# An antibody Fv against a bacterial carrier domain-containing protein

Target sequence: MSNEDKIRGFILENYLFTDDQSELNNDDSFLDQGILDSTGILEIIFFIEDEFGIKIKDDEMIPDNLDSVNRIVAFIERKKQE

Starting Fv: VH: QVQLVQSGAEVKKPGSSVKVSCKASGGDISINGVSWVRQAPGQGLEWMGWILPNFGLTNYAQKFQGRVIITADESSNTAYMELNSLKSEDTAVYYCAKIETREIDDGDDEPMRALGIWGQGTMVTVSS VL: DIVLTQTPLSLPVSLGDQASISCRSSQSFLLSRSRTISHWYLQKPGQSPKLLIYKISNRASGVPDRFSGSGSGTDFTLKISRVEAEDLGVYFCSQLYNGVYVTFGAGTKLELK

Computed backbone of the complex, before any changes:
């Protein structure tokens, strides 16, 4: 499975509760769409760390890195090159 | 080193509101979260809520839901806690503290989520 | 809601004694997206609380190795191998639960006999 497929699967299953792929657009902001709340931020961070074997530093926990499927995928790719 | 400096003591009447400030220096208030904790005289610590400023997310303890508003202003590097409809039971020292979600250099797989840096406290006295 | 019960509430000691403080959670860990993380804080007289032990057993920066934490499930323990005068104060256990909520125990006052 691609990194994108893994991220999409997690969001659709745990926050949208659907298998309908059209309900999640890769560029849409999770915060603006109400997909993530205060309880969900830590869970998605832990999922990313566990699934992709990376560590997310405190100053990297920002919307630019985490607030959409595409942002997360790009962030994972940058971290893997470190 | 990040330091948190809070606004001065306040005396308030029942039914009024108080807004306590918490200014960060040596670091950015927006990196990680800010929590508010109070302590009534001779009593233990009571968590009120927190803000994660970079995400614009807040969460409040159920006891304070509807009375507390926690905000942060990145331009002034300051967090705020506003408590409305004050009662005598709200007489307490109010602390801000920085939430740390991950210790960068410890190699640990689990989140820290500890209150690592505390302000000096702000005494709020509610009396008629 | 999670309630943390600390025992004892008051712990009179002589300097050099070993001290042990217990913290028990009222509810078992929630299985779905819940993570329970336990910490210990020390509040010395007239001071703000300070982080002492994080994530059950890790000493915060500058905390002497005479402090140790342990535990699992609902039961957590803080031990001081040899109490010094600077260790006097009130100790609070704390838990993060459901990812976002913080709760504190009622505190244990470590004081001289």
């Amino acid at each position: 499975m691609s990194n994108e497929d893994k991220i999409r699967g997690f969001i659709l299953e745990n926050y949208l509760f659907t298998d309908d792929q059209s309900e999640l657009n890769n560029d849409d902001s999770f915060l603006d769409q109400g997909i993530l709340d205060s309880t969900g931020i830590l869970e998605i961070i832990f999922f990313i760390e566990d699934e992709f074997g990376i560590k997310i530093k405190d100053d990297e926990m920002i919307p630019d890195n985490l607030d959409s499927v595409n942002r997360i995928v790009a962030f994972i790719e940058r971290k893997k090159q470190e | 080193q990040v330091q948190l400096v809070q606004s001065g003591a306040e005396v308030k009447k029942p039914g009024s509101s108080v807004k306590v400030s918490c200014k960060a220096s040596g670091g950015d208030i927006s990196i990680n979260g800010v929590s508010w904790v109070r302590q009534a005289p001779g009593q233990g610590l009571e968590w009120m809520g927190w803000i994660l400023p970079n995400f614009g997310l807040t969460n409040y303890a159920q006891k304070f839901q509807g009375r507390v508003i926690i905000t942060a202003d990145e331009s002034s590097n300051t967090a705020y806690m506003e408590l409305n409809s004050l009662k005598s039971e709200d007489t307490a020292v109010y602390y801000c503290a920085k939430i740390e979600t991950r210790e960068i250099d410890d190699g640990d797989d689990e989140p820290m989520r500890a209150l690592g840096i505390w302000g000096q406290g702000t005494m709020v006295t509610v009396s008629s | 809601d999670i309630v943390l019960t600390q025992t004892p509430l008051s712990l009179p000691v002589s300097l050099g004694d070993q001290a042990s403080i217990s913290c028990r959670s009222s509810q078992s860990f929630l299985l779905s997206r819940s993570r329970t993380i336990s910490h210990w804080y020390l509040q010395k007289p007239g001071q703000s609380p300070k982080l002492l032990i994080y994530k059950i057993s890790n000493r915060a920066s500058g905390v002497p190795d005479r402090f140790s934490g342990s535990g699992s499930g609902t039961d957590f323990t803080l031990k001081i191998s040899r109490v010094e005068a600077e260790d006097l104060g009130v100790y609070f256990c704390s838990q993060l639960y459901n990812g976002v909520y913080v709760t504190f125990g009622a505190g244990t006052k470590l004081e001289l006999k």

Binder residues carry H: or L: for the heavy or light chain, while target residues have no prefix. Numbering is sequential along each chain. All structures and binding changes here are computed predictions, not measurements.

The site is largely helical. A hydrophobic patch formed by L31, I41, M61, I62 and P63 receives H:F55 of CDR-H2, with H:L57 alongside. CDR-H3 covers L42 and F46, and CDR-H1 meets D58 and D59. Two salt bridges join H:R102 to E49 and L:R35 to D50. Each mutant is compared with its parent, the best design up to that point.

## 1. H:F55Y/H:L57F

This mutant is a far poorer predicted binder and is dropped. In the parent, H:F55 sits in the hydrophobic patch and H:L57 lies against L31, D37 and S38. The mutant cannot be placed reliably, so its contacts are unknown. Burying a hydroxyl or crowding in a second ring could each be costly.

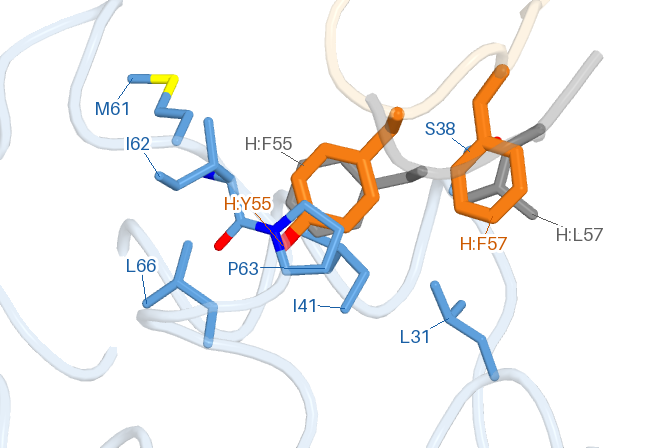
H:F55Y/H:L57F near L31, S38, I41 and M61, with old side chains gray, new ones orange and target residues blue. Here and below, any dashes link polar atoms that lie close in one sampled model; the description keeps to bonds found in a majority of the models.

## 2. H:T101N/H:G107N/H:D108H

Predicted binding is essentially unchanged, and the parent stays. H:T101 packs against L42 and M61, whereas asparagine only grazes L42. The backbone hydrogen bond from H:G107 to K55 disappears, as does the faint contact of H:D108 with that lysine. These interactions appear to contribute little in this parent.

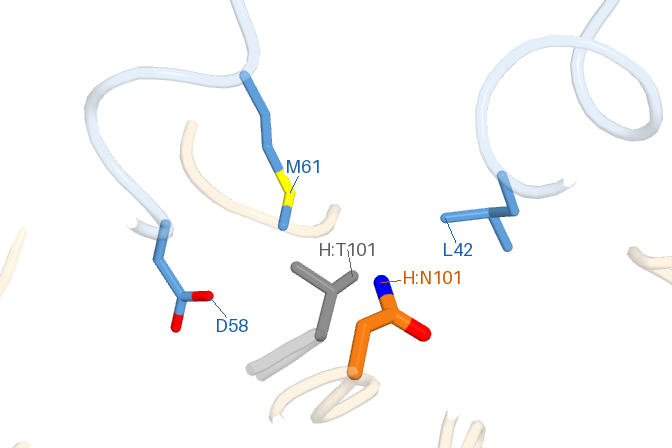
H:T101N beside L42, D58 and M61.

## 3. H:N32I/H:F55Y/H:T101L

The mutant ranks far lower and is discarded, with no dependable binding geometry. Isoleucine cannot reproduce the side-chain hydrogen bond of H:N32 to D58, and leucine adds bulk where H:T101 meets L42 and M61. H:F55Y now features in two large losses, which casts suspicion on its hydroxyl without isolating it.

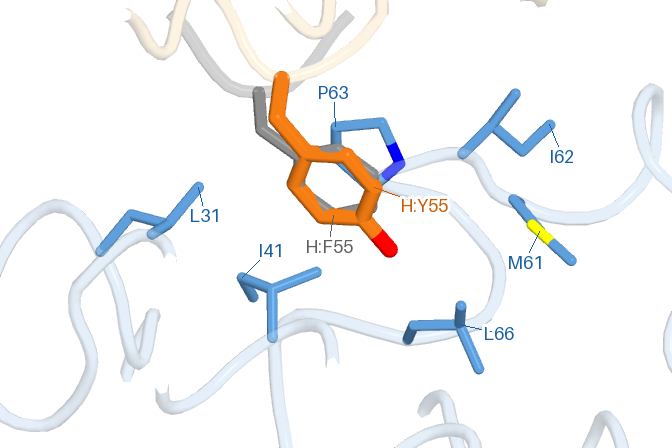
H:F55Y among L31, I41, M61, I62 and P63.

## 4. H:N32G/H:F55W/L:N98E

This combination is predicted to bind more tightly and becomes the parent. H:W55 keeps the contacts of phenylalanine, extends to L66 and D67, and hydrogen-bonds to the M61 backbone. Indole offers both a broader nonpolar face and an NH donor, a plausible source of the gain, although the three mutations are not separated.

H:G32 gives up the hydrogen bond to D58, and L:E98 only brushes T39 and E43. Elsewhere, H:W50 meets L42, L:V100 leaves S38, and H:R113 replaces H:P111 against F46 while forming a salt bridge with E49.

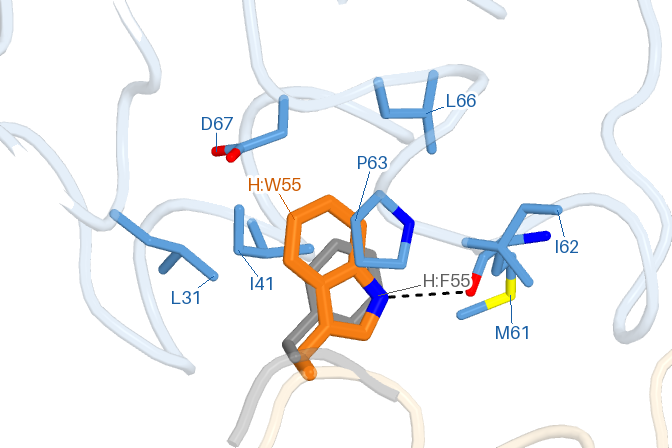
H:F55W with L31, I41, M61, L66 and D67.

## 5. H:W55M/L:E98K

Predicted binding is sharply reduced, so the parent is kept. Methionine retains M61, I62, P63 and L66 but loses L31, I41, D67 and the backbone hydrogen bond. New packing of H:L52 on M61 and H:L57 on I41 evidently does not compensate. L:K98 remains marginal, which points toward the missing indole, though the charge reversal may contribute.

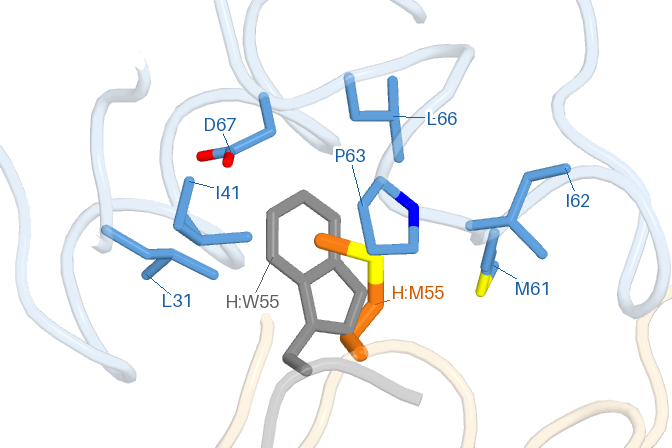
H:W55M with L31, I41, M61, P63 and L66.

## 6. H:W55L/H:N59R/L:I37R

The result is a much poorer predicted binder, which is set aside. No trustworthy complex emerges. Leucine lacks the reach and the donor of tryptophan, and arginine may disrupt the hydrogen bond from H:N59 to S38. L:I37R puts a charge where isoleucine lightly touches F46. Any of these could matter.

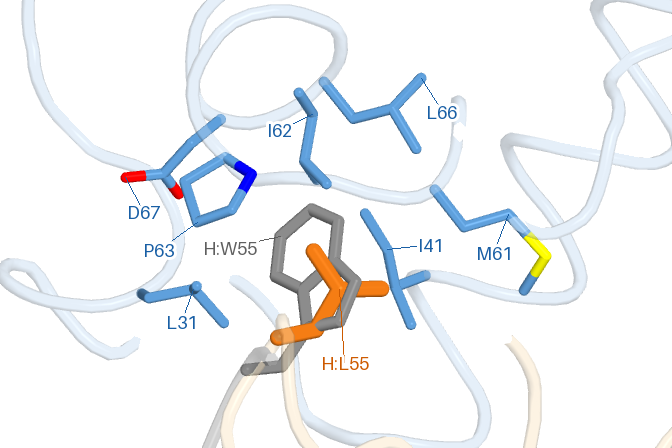
H:W55L amid L31, I41, M61 and I62.

## 7. H:R113T/L:E98W

This pair ranks about level with the parent and is not adopted. Threonine loses the arginine's contacts with F46 and E49, and the H:N59 bond to S38 also goes. L:W98, however, packs against T39 and F46, where glutamate hardly engages the target. The new aromatic packing may offset the losses.

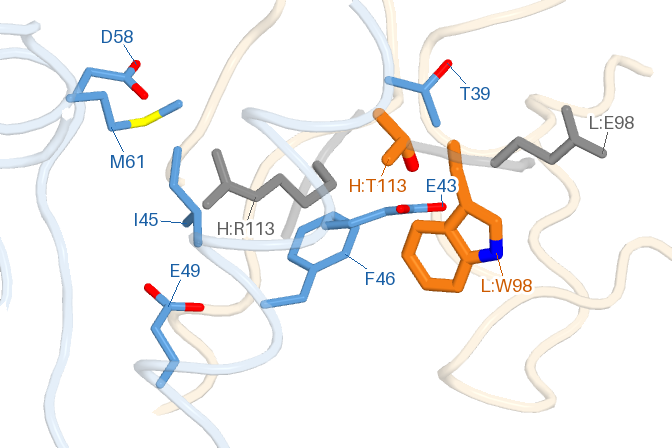
H:R113T/L:E98W near T39, E43, F46 and E49.

## 8. H:G32S/H:I99L

Predicted binding hardly moves, and the parent stands. Both original residues only skim D58. Serine now rests against it, leucine meets L42, and L:R35 gains a backbone hydrogen bond with E43. Additional contacts do not necessarily bring an advantage.

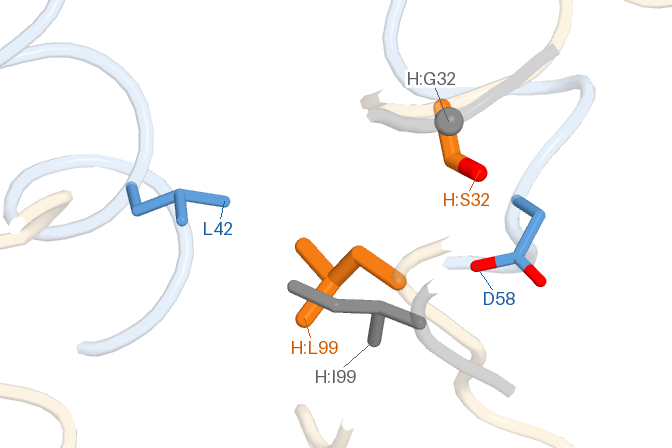
H:G32S/H:I99L beside L42 and D58.

## 9. H:G32D/H:R113K/L:R33M

The mutant is predicted to bind much more weakly and is rejected. Its placement is uncertain, but aspartate near D58 would plausibly be repelled. Methionine cannot form the side-chain hydrogen bond that L:R33 makes to N14. Lysine keeps the charge of H:R113 and seems a less likely cause, since mutant 7 tolerates threonine there, albeit alongside L:W98.

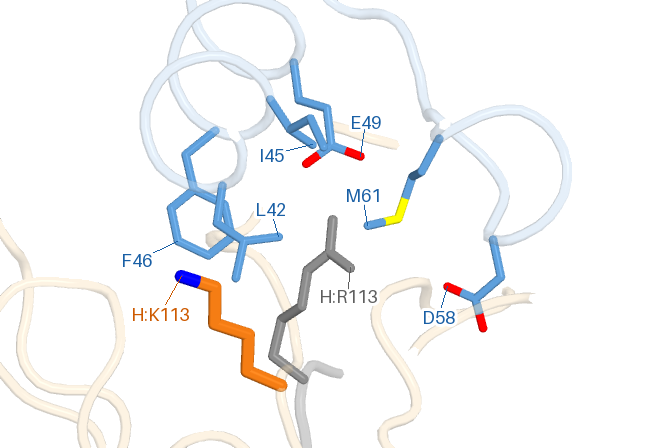
H:R113K near F46 and E49, with the mutant laid onto the parent's pose.

## 10. H:R102Y/L:V100A

Predicted binding is improved, and both mutations are carried forward. H:R102 has no stable target contact in this parent, nor does the tyrosine replacing it. L:A100 trades valine's packing on T39 for a glancing contact with L42. Around them, L:Y101 takes up T39, H:L57 meets I41 and H:N59 packs against S38, while the L:R35 salt bridge to D50 is lost. The direct contacts do not explain the gain; the loops may simply settle better.

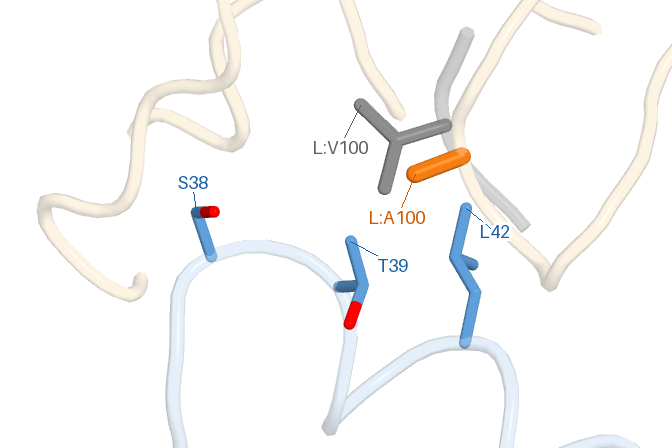
L:V100A beside S38, T39 and L42.

## 11. H:W55S/H:T58K/L:Y101T

This mutant ranks far below the parent, which is retained. It has no credible docked arrangement. Serine is probably too small and polar for the patch that H:W55 covers, and threonine removes the L:Y101 ring from T39. Lysine adds charge where H:T58 scarcely reaches S38.

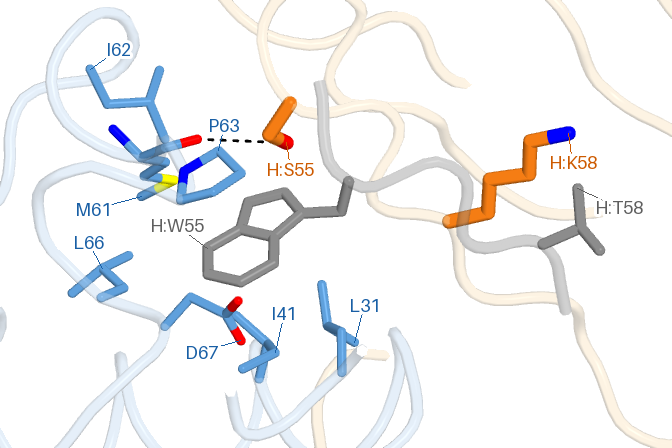
H:W55S/H:T58K with L31, I41, M61 and L66.

## 12. H:I31R/H:G32T/H:L57I

Predicted binding falls steeply, and none of the three is kept. H:R31 holds D59 but loses the isoleucine's contact with D58, which H:T32 now packs against. H:I57 keeps L31 and exchanges I41 for S38. These modest shifts hardly explain so large a loss, though branching near the backbone may fit poorly at H:T32 or H:I57.

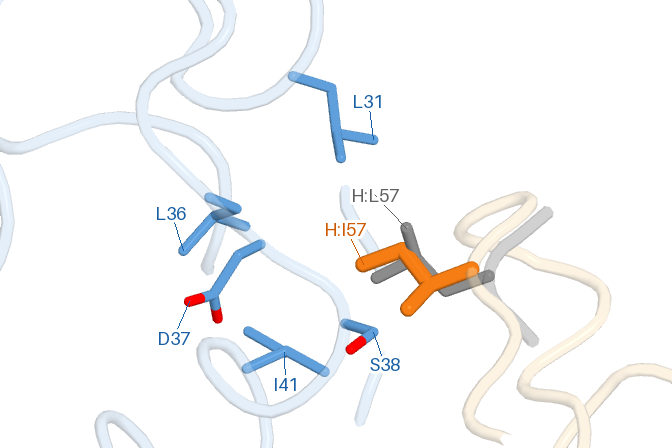
H:L57I near L31, S38 and I41.

## 13. H:G32A/H:T101S

The mutant is a comparable predicted binder, leaving the parent in place. Serine preserves both the backbone and side-chain hydrogen bonds that H:T101 now makes to D58, suggesting that the threonine methyl is dispensable. Alanine contacts D58 more fully than glycine, and L:R35 gains packing on F46, without evident benefit.

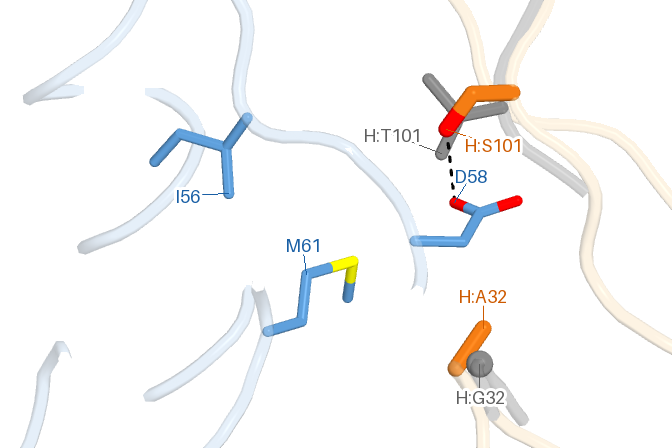
H:G32A/H:T101S beside I56, D58 and M61.

## 14. H:I31V/H:P111L/L:S32D

The ranking is practically unchanged, and the parent remains. Valine covers D58 and D59 as isoleucine does. H:L111 gives up proline's packing on E49 and K55 for faint contacts with F46 and E49, while L:D32, like serine, makes no lasting contact. H:N59 loses its packing on S38, but H:L57 reaches D37 and H:D109 forms a salt bridge with K55, perhaps balancing the losses.

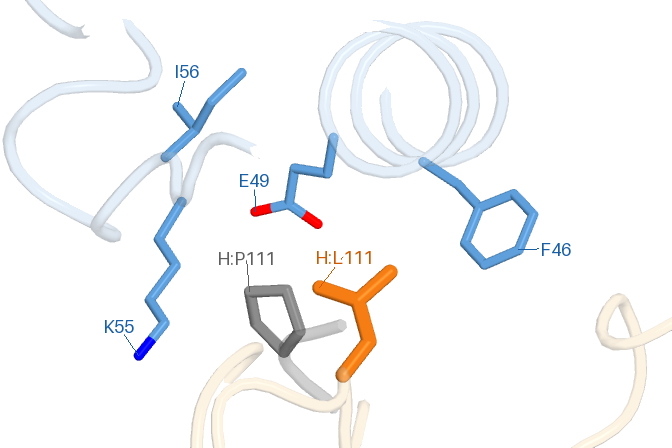
H:P111L near F46, E49, K55 and I56.

## 15. H:G33V/L:S32R

This mutant is a better predicted binder and replaces the parent. Neither H:G33 nor H:V33 steadily touches the target, and L:R32 only just reaches E13. Elsewhere, H:Y102 now hydrogen-bonds to E49 and packs on K55, and H:W50 replaces H:N59 against S38. Valine may reposition neighboring loops, and arginine may suit the acidic surface, but their effects cannot be separated.

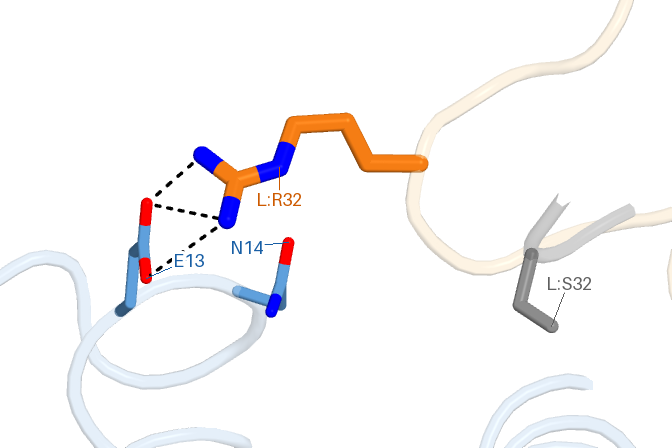
L:S32R near E13 and N14, with the parent laid onto the mutant's pose.

## The resulting design

Mutant 15 is the best overall and ranks far above the start, with moderate confidence in its predicted interface. It carries H:N32G/H:G33V/H:F55W/H:R102Y and L:S32R/L:N98E/L:V100A.

Final Fv: VH: QVQLVQSGAEVKKPGSSVKVSCKASGGDISIGVVSWVRQAPGQGLEWMGWILPNWGLTNYAQKFQGRVIITADESSNTAYMELNSLKSEDTAVYYCAKIETYEIDDGDDEPMRALGIWGQGTMVTVSS VL: DIVLTQTPLSLPVSLGDQASISCRSSQSFLLRRSRTISHWYLQKPGQSPKLLIYKISNRASGVPDRFSGSGSGTDFTLKISRVEAEDLGVYFCSQLYEGAYVTFGAGTKLELK

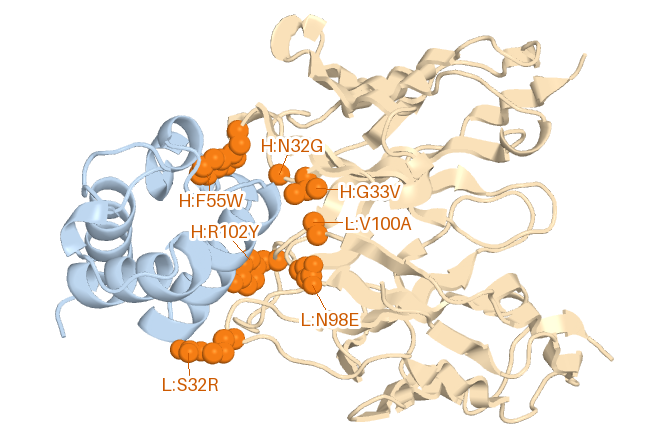
The final complex, with the target pale blue, the binder pale orange and side chains that differ from the start as orange spheres.

## What the target wants

The predictions favor a broad aromatic side chain with a hydrogen-bond donor, H:W55, on the patch around L31, I41 and M61. Nonpolar H:L57 and H:W50 extend that packing toward S38 and L42. At D58, they accommodate an aliphatic H:I31, a small residue at H:G32 and a small hydroxyl side chain at H:T101. Along the acidic rim, H:Y102 and H:R113 engage E49 and L:R35 pairs with D50, although individual salt bridges appear replaceable. L:R33 lies across F10, N14 and Y15.

The changes to avoid, all inferred from combined mutations, are tyrosine or nonaromatic residues at H:W55, phenylalanine or isoleucine at H:L57, and acidic or β-branched residues at H:G32. Loop positions with little direct contact are worth varying, since predicted gains also accompany changes there.